# Mutating a minibinder against a Streptomyces deaminase domain protein

The target was a nucleic acid/nucleotide deaminase domain-containing protein from Streptomyces.

Target sequence: HRTPRRLRLPRLQPHLLATPQQARLMIVLRALRTLGLSETAIEGIGARALRGFAEMCTKPKPKALRVAAVQSEDPCIGMIAYYSTELSRMAYAGRKAAGFNSGRNVAVARVPGWNNPKTGDLVVGFSKGNGYHAEDHIFDQLKAKGFKPSQIVELYTERSPCDICKPKLAAELAPGTPISWSVLNGPGSGDMLYAMIQALERPTFKRSAEEQ

Starting binder: MSRLPRTLADVYEDLVVLPRSDEQFEAAVYRAIEAYKRGRFPELSPEQFGEFLAQLALESGLREQRRRAAQ

Computed backbone of the complex, before any changes:
Amino acid sequence: HRTPRRLRLPRLQPHLLATPQQARLMIVLRALRTLGLSETAIEGIGARALRGFAEMCTKPKPKALRVAAVQSEDPCIGMIAYYSTELSRMAYAGRKAAGFNSGRNVAVARVPGWNNPKTGDLVVGFSKGNGYHAEDHIFDQLKAKGFKPSQIVELYTERSPCDICKPKLAAELAPGTPISWSVLNGPGSGDMLYAMIQALERPTFKRSAEEQ
Amino acid sequence: MSRLPRTLADVYEDLVVLPRSDEQFEAAVYRAIEAYKRGRFPELSPEQFGEFLAQLALESGLREQRRRAAQ
Repeated sequence: HRTPRRLRLPRLQPHLLATPQQARLMIVLRALRTLGLSETAIEGIGARALRGFAEMCTKPKPKALRVAAVQSEDPCIGMIAYYSTELSRMAYAGRKAAGFNSGRNVAVARVPGWNNPKTGDLVVGFSKGNGYHAEDHIFDQLKAKGFKPSQIVELYTERSPCDICKPKLAAELAPGTPISWSVLNGPGSGDMLYAMIQALERPTFKRSAEEQ
Repeated sequence: MSRLPRTLADVYEDLVVLPRSDEQFEAAVYRAIEAYKRGRFPELSPEQFGEFLAQLALESGLREQRRRAAQ
């Protein structure tokens, strides 16, 4: 039998090395060897997960801070637990109100002055598929009422911005606008999101979320 | 003996909602992998399933960190 290969991980910030998150990620990465994945594939999985996690609570570069001087910023950009923030809970509530039960993305923007009778300053957008992203739906709603994307002060998207959405958000949002998500976007992320939504319907999930 | 998960939602519950220790989490990870090997999640490739488990590990750890901080 072969001796297990050592797994190399991307460099981590020192404050992440002893956390429960790191410990549990290492458990998964070690176990993935029994699934027949190559060391390169396992290292890639770990690197992508850690990159998404490391973006949480990371300050923007100095140049982005200068451009965001109009809006005070200390938000964590990155992964948050589903249903753990006002915007994340509104994404779920929007799904239920609209009967939107697919693994397609929902996003929520906070826009001061929006004044929706049901959602207040929160704008809920739904992915319609075929290249129409939840962010596009938010932008179209804003445009229809004379708002601009630069008026968004906070954005949550259930799946992290994809390669198409990242440059669009960078161009349209005010620099340094906080963006958070619960599922790292990529192949299969719709099925992953759907699984989270289905689990949220269970009593055990609600009890656990309330405890947090 | 704990049952193997039948759906990806079962995997989420087993990894994120239920475990209170790293040992319980590890046991749940191996049950999820066994279920995958039995073909229960054909919608995901092995790499996609690995991505799912890695993301769940981070969420599971975040929940545990919050739980420890509240004690």

Every structure and outcome here was predicted by computer, with nothing measured in a laboratory.

## 1. Val17Phe, Leu62Lys

This mutant was predicted to bind about as strongly as the starting design, which remained the current lead. Binder Phe17 stayed against target Phe205, exchanging target Thr204 for Ala199. Lysine at binder position 62 gave up leucine's packing on target Gln21 and Phe53 and only grazed the surface.

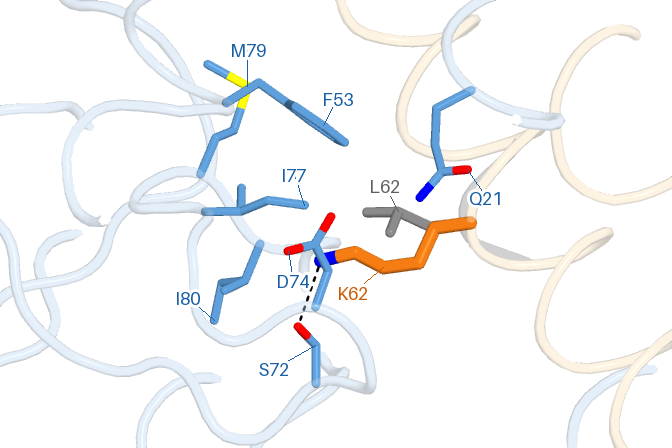
Leu62Lys, with the old side chain gray, the new one orange, and target residues including Gln21 and Phe53 blue. Here and below, any dashes link polar atoms that lie close in one sampled model; some don't hold up in repeat predictions, and the text doesn't count them.

## 2. Val17Thr, Arg63Phe

Relative to the current lead, predicted binding was essentially unchanged, and neither mutation was kept. Binder Thr17 still touched target Phe205, while binder Phe63 lost arginine's hydrogen bond to target Gln212, suggesting that bond was dispensable.

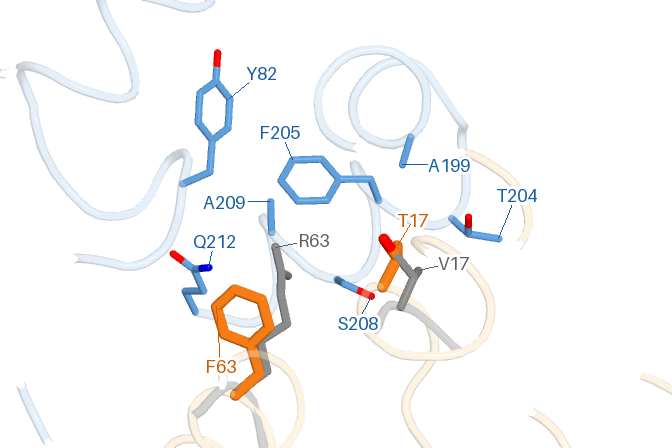
Arg63Phe and Val17Thr, with target Thr204, Phe205 and Gln212.

## 3. Glu51Asp, Gln55Asn

The prediction was that this pair probably bound better, and it became the current lead. Both side chains, in the binder's third helix, shortened by one carbon. Asp51 kept the salt bridge to target Arg48 and added packing on target Pro187, while Asn55 hydrogen-bonded to the target backbone at Pro187 instead of Leu184. Shorter polar groups may have fitted this loop better, though neither mutation was tested alone.

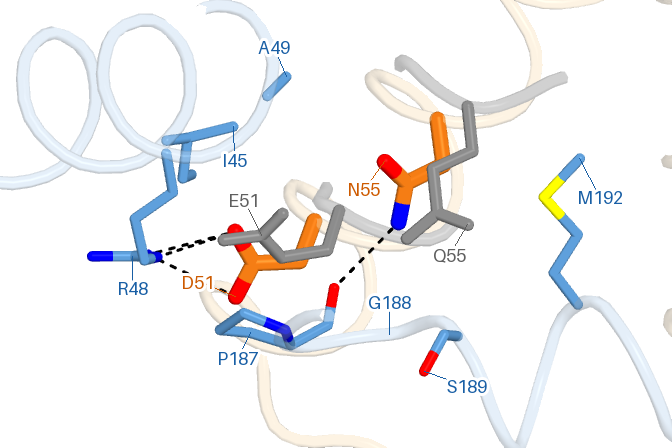
Gln55Asn and Glu51Asp, with target Arg48 and Pro187.

## 4. Leu53Arg, Asn55Arg, Arg63Leu

Predicted affinity was severely compromised, and the mutant was discarded. The binder shifted, its Arg53 barely reaching target Val28, where leucine had packed. Binder Arg55 still bonded to the target's Pro187 backbone, but Leu63 lost a hydrogen bond to target Ser208. Placing a charge beside nonpolar valine was one plausible cost.

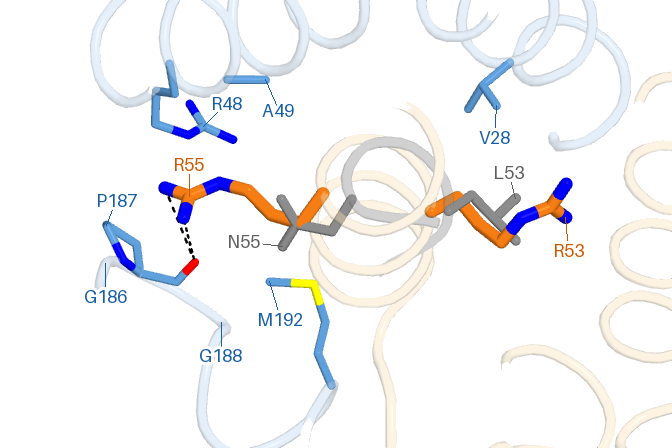
Asn55Arg and Leu53Arg, with target Val28, Pro187 and Met192.

## 5. Glu26Gln, Lys37Leu

In this mutant, modelled binding was far weaker than in the current lead, which stood. In the binder's second helix, Glu26 had rested on target Ile27, and Lys37 had hydrogen-bonded to the target's Thr34 backbone. Leucine's side chain cannot make that bond, but the mutant could not be placed reliably, leaving the cause uncertain.

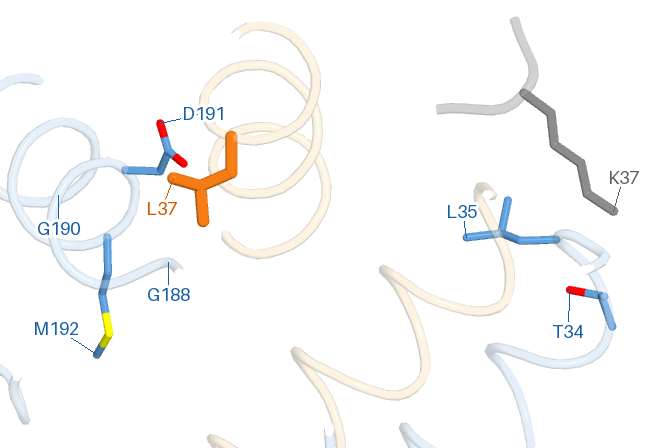
Lys37Leu laid onto the earlier design's pose, with target Thr34 and Leu35.

## 6. Leu8Phe, Ala57Leu, Leu58Ala

Predicted binding deteriorated sharply, so the current lead stayed. Binder Phe8 settled on target Ala195, and Leu57 reached further, to target Val28 and Phe53. Binder Ala58, however, met only target Met56, abandoning target Gln21, Leu25 and Ala49. Extra bulk next door may not have replaced the missing leucine.

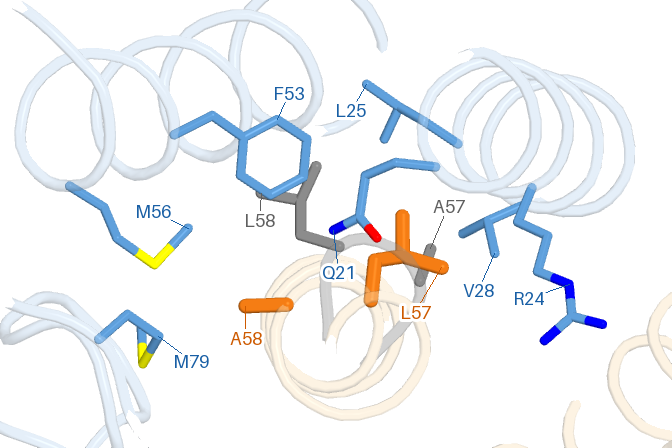
Ala57Leu and Leu58Ala, with target Leu25, Val28, Phe53 and Met56.

## 7. Glu13Asp, Asp51Tyr, Ser60Val

As modelled, this mutant probably bound far worse, and it was dropped. Binder Asp13 scarcely reached target Arg202, Tyr51 replaced the salt bridge to target Arg48 with packing, and Val60 could not retain serine's hydrogen bond to target Arg24. Losing polar partners for these arginines likely contributed.

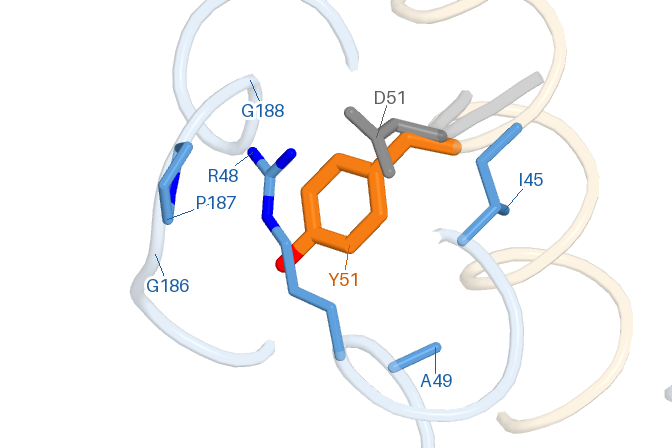
Asp51Tyr, with target Arg48, Ala49 and Pro187.

## 8. Tyr30Glu, Lys37Glu

Computed affinity was compromised, and the pair was rejected. Binder Glu30 lost tyrosine's packing on target Ala31. Glu37 still touched target Leu35 but no longer bonded to the target's Thr34 backbone, consistent with a carboxylate being unable to donate a hydrogen bond.

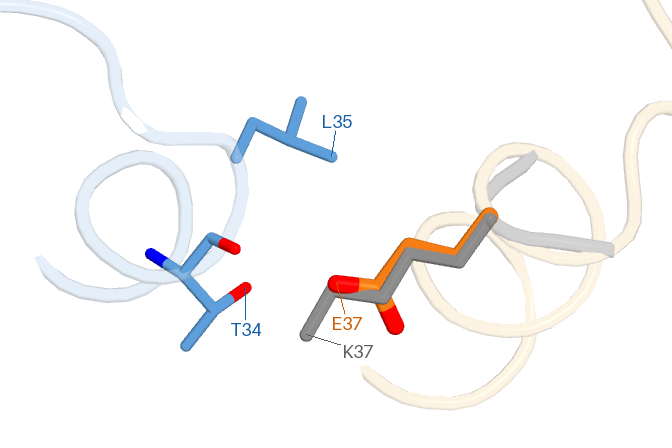
Lys37Glu, with target Thr34 and Leu35.

## 9. Glu13Met, Ala57Pro, Leu58Arg

This mutant's predicted hold was weaker than the current lead's, and it was set aside. Binder Met13 touched target Arg202 without a salt bridge, and Arg58 left target Leu25 and Ala49 for the surface around target Phe53. Binder Pro57 kept alanine's contacts but may have strained the third helix.

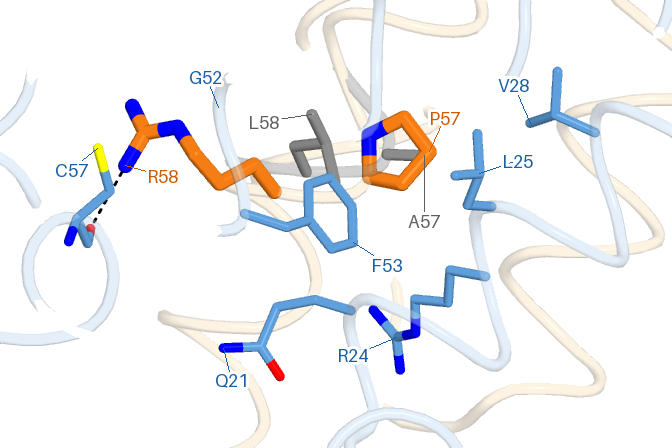
Leu58Arg and Ala57Pro, with target Arg24, Leu25 and Phe53.

## 10. Tyr12Phe, Glu47Asp, Glu64Thr

Against the current lead, computed binding fell steeply, and nothing was kept. Binder Phe12 preserved packing on target Met196 and Phe205. However, Asp47 lost the salt bridge to target Arg48, and Thr64 reduced the one with target Arg24 to a hydrogen bond. Glutamate's reach and charge may both have mattered.

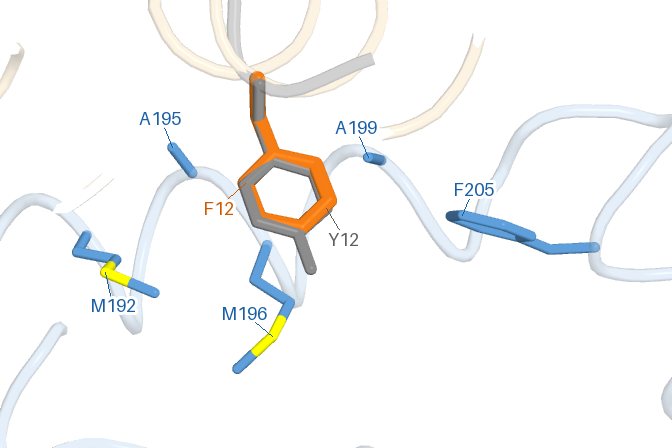
Tyr12Phe, with target Ala195, Met196 and Phe205.

## 11. Gly50Asp, Gln65His

By prediction, this pair probably bound worse, so it was not adopted. Binder Asp50 gained a salt bridge to target Arg207, and His65 retained a hydrogen bond to target Gln21. Losses elsewhere perhaps outweighed the gain: binder Glu13 lost its bridge to target Arg202, and binder Lys37 released target Thr34.

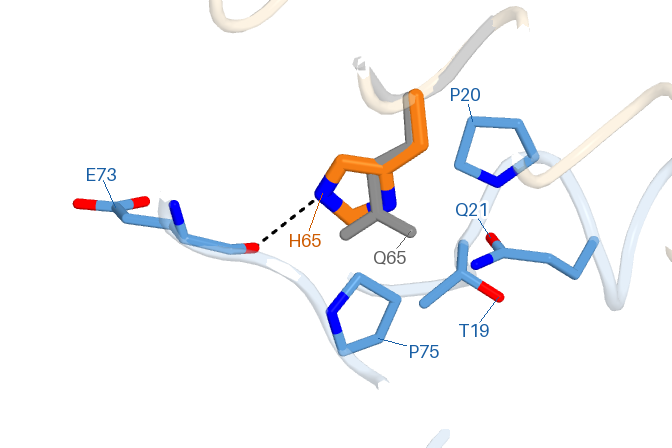
Gln65His, with the old binder laid onto the new pose, beside target Pro20 and Gln21.

## 12. Ala9Tyr, Tyr36Gly, Gly61Ser

Expected affinity was reduced, leaving the current lead in place. Binder Ser61 gained a hydrogen bond to the target's Gln21 backbone, but Gly36 lost target Leu35. Binder Tyr9 lost alanine's packing on target Gln198 and Ala199, and nearby salt bridges to target Arg202 disappeared, suggesting the ring did not fit.

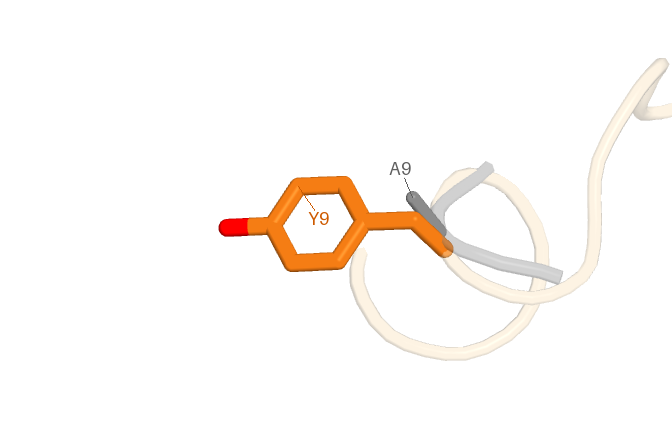
Ala9Tyr, with the old binder laid onto the new pose and no target residue close enough to draw.

## 13. Asp10Glu, Leu56Ala

Modelled binding was about as strong as in the current lead, which was retained. Binder Glu10 preserved the salt bridge to target Arg202, so either acid seemed to serve. Binder Ala56 only brushed target Met192, while binder Tyr12 gained packing there, possibly compensating.

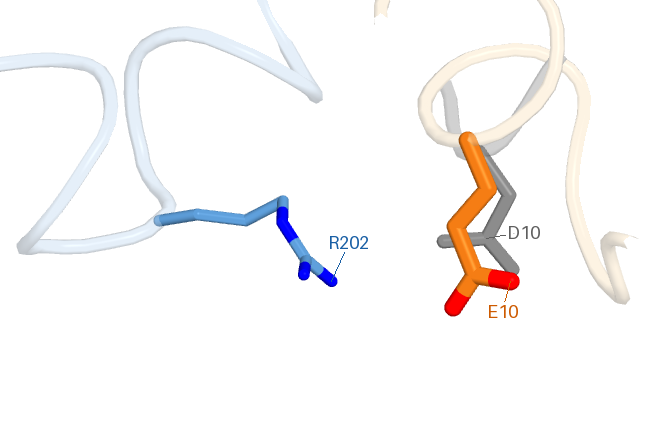
Asp10Glu, with target Arg202.

## 14. Val17Ile, Asn55Gln, Leu56Ala

Predicted binding deteriorated, and the mutant was discarded. Binder Ile17 added contact with target Thr204, while Ala56 lost target Met192. Binder Gln55 moved its hydrogen bond along the target backbone from Pro187 to Ser182. The longer amide may have fitted less well, though its effect was not isolated.

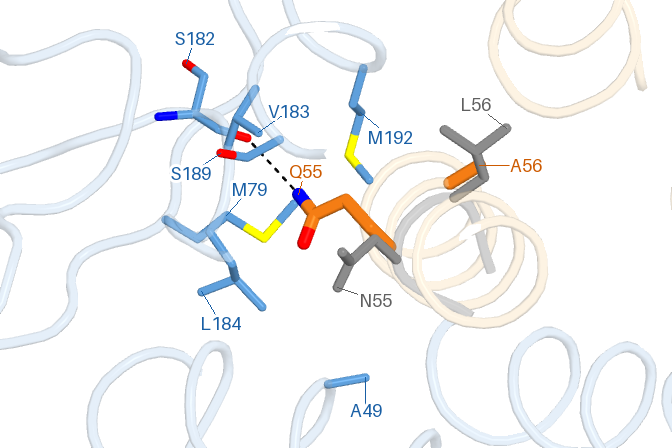
Asn55Gln and Leu56Ala, with target Ser182, Leu184 and Met192.

## 15. Glu59Leu, Arg66Ile

As computed, this pair probably bound worse than the current lead and was dropped. Binder Leu59 lay against target Met79 and Met196. Ile66 lost arginine's salt bridge to target Asp74 and its hydrogen bonds to the target backbone at Cys76 and Met79, plausibly releasing an anchor on that loop.

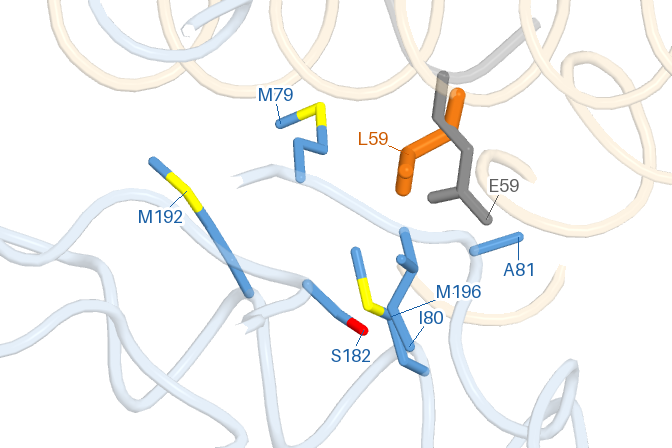
Glu59Leu, with target Met79, Met192 and Met196.

## 16. Phe25Trp, Ala57Tyr

Predicted affinity was compromised, and neither mutation was kept. Binder Trp25 retained phenylalanine's partners, while Tyr57 added target Gln21 and Gln22. The binder shifted, perhaps to accommodate the larger rings, and its Asp51 and Asn55 lost their contacts with target Pro187.

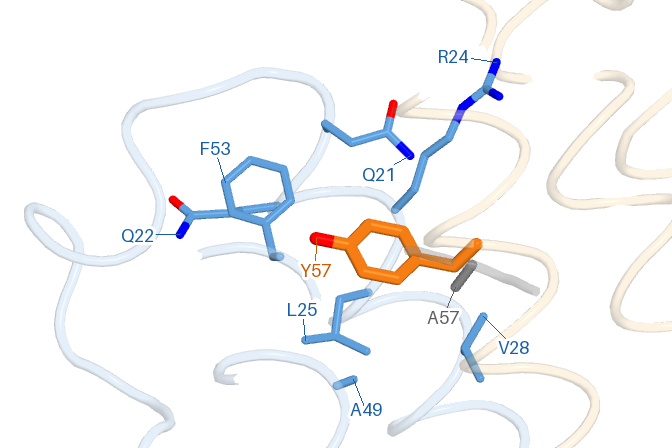
Ala57Tyr, with target Gln21, Gln22, Arg24 and Leu25.

## 17. Leu53Met, Asn55Gln

In this mutant, computed binding was weaker, so the current lead stood. Binder Met53 only skimmed target Val28, and Gln55 packed around target Leu184 without the hydrogen bond to target Pro187. Either the looser packing or the longer amide could have been responsible.

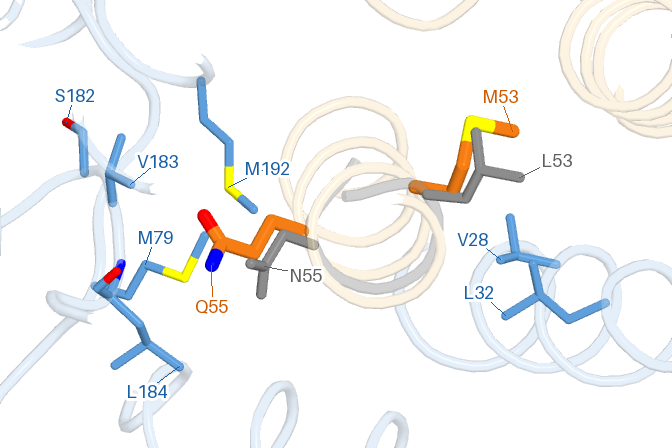
Asn55Gln and Leu53Met, with target Val28, Met79 and Leu184.

## 18. Glu43Arg, Leu56Ala, Glu59Ser

Relative to the current lead, predicted binding improved, and all three mutations were kept. In a binder loop, Arg43 formed a salt bridge with target Asp191, where glutamate had made no lasting contact. Binder Ala56 and Ser59 only grazed target Met192 and Met79, respectively, and binder Asn55 lost its bond to target Pro187. The new charge pair was a plausible cause, but the binder's first helix also gained contacts, and no mutation was isolated.

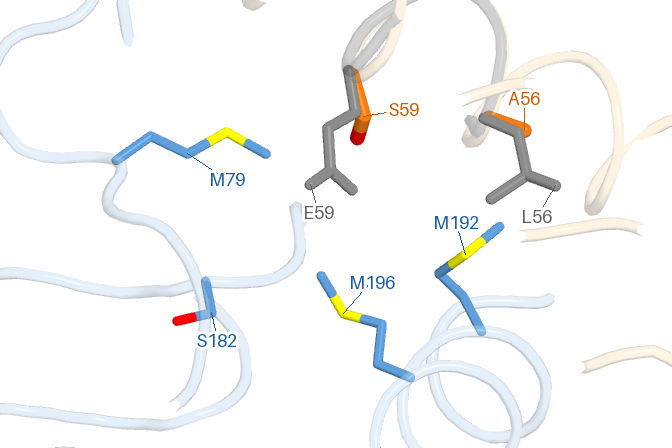
Glu59Ser and Leu56Ala, with target Met79 and Met192.

## What this target wants from a binder

Mutant 18 was the best design overall, predicted to bind far better than the start. It carried Glu43Arg, Glu51Asp, Gln55Asn, Leu56Ala and Glu59Ser.

Final binder: MSRLPRTLADVYEDLVVLPRSDEQFEAAVYRAIEAYKRGRFPRLSPEQFGDFLANAALSSGLREQRRRAAQ

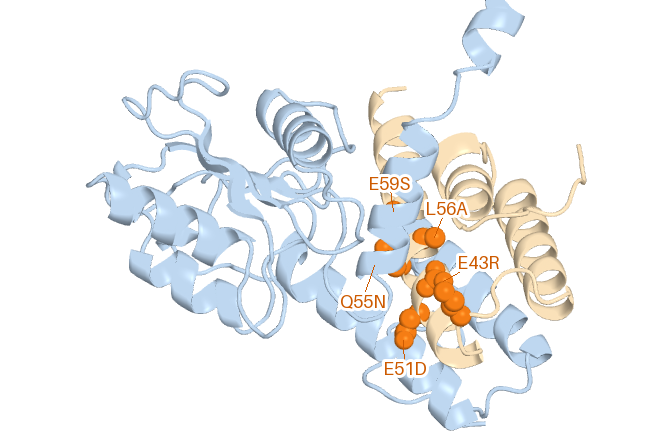
The final complex, with the target pale blue, the binder pale orange and side chains differing from the start as orange spheres.

Because mutations came in groups, the preferences at single positions remain inferences. The predictions favored a hydrophobic center: binder Phe25, Val29, Tyr30, Ile33, Tyr36, Leu53 and Leu58 along the target helix bearing Leu25, Val28, Ala31 and Leu35, with binder Tyr12 and Phe52 against target Met192.

Around it, they favored complementary charges of suitable length: binder acids at 10 and 13 for target Arg202, at 47 and 51 for target Arg48, and at 22 and 64 for target Arg24, plus arginines at 43 and 66 for target Asp191 and Asp74. Binder Lys37 and Asn55 supplied hydrogen bonds to the target backbone, and Ser60 bonded to target Arg24.

The predictions disfavored mutants that enlarged binder Ala9 or Ala57, put charges at its hydrophobic positions 30, 53 or 58, shortened its Glu13 or Glu47, or removed its hydrogen-bond donors at 37 or 66.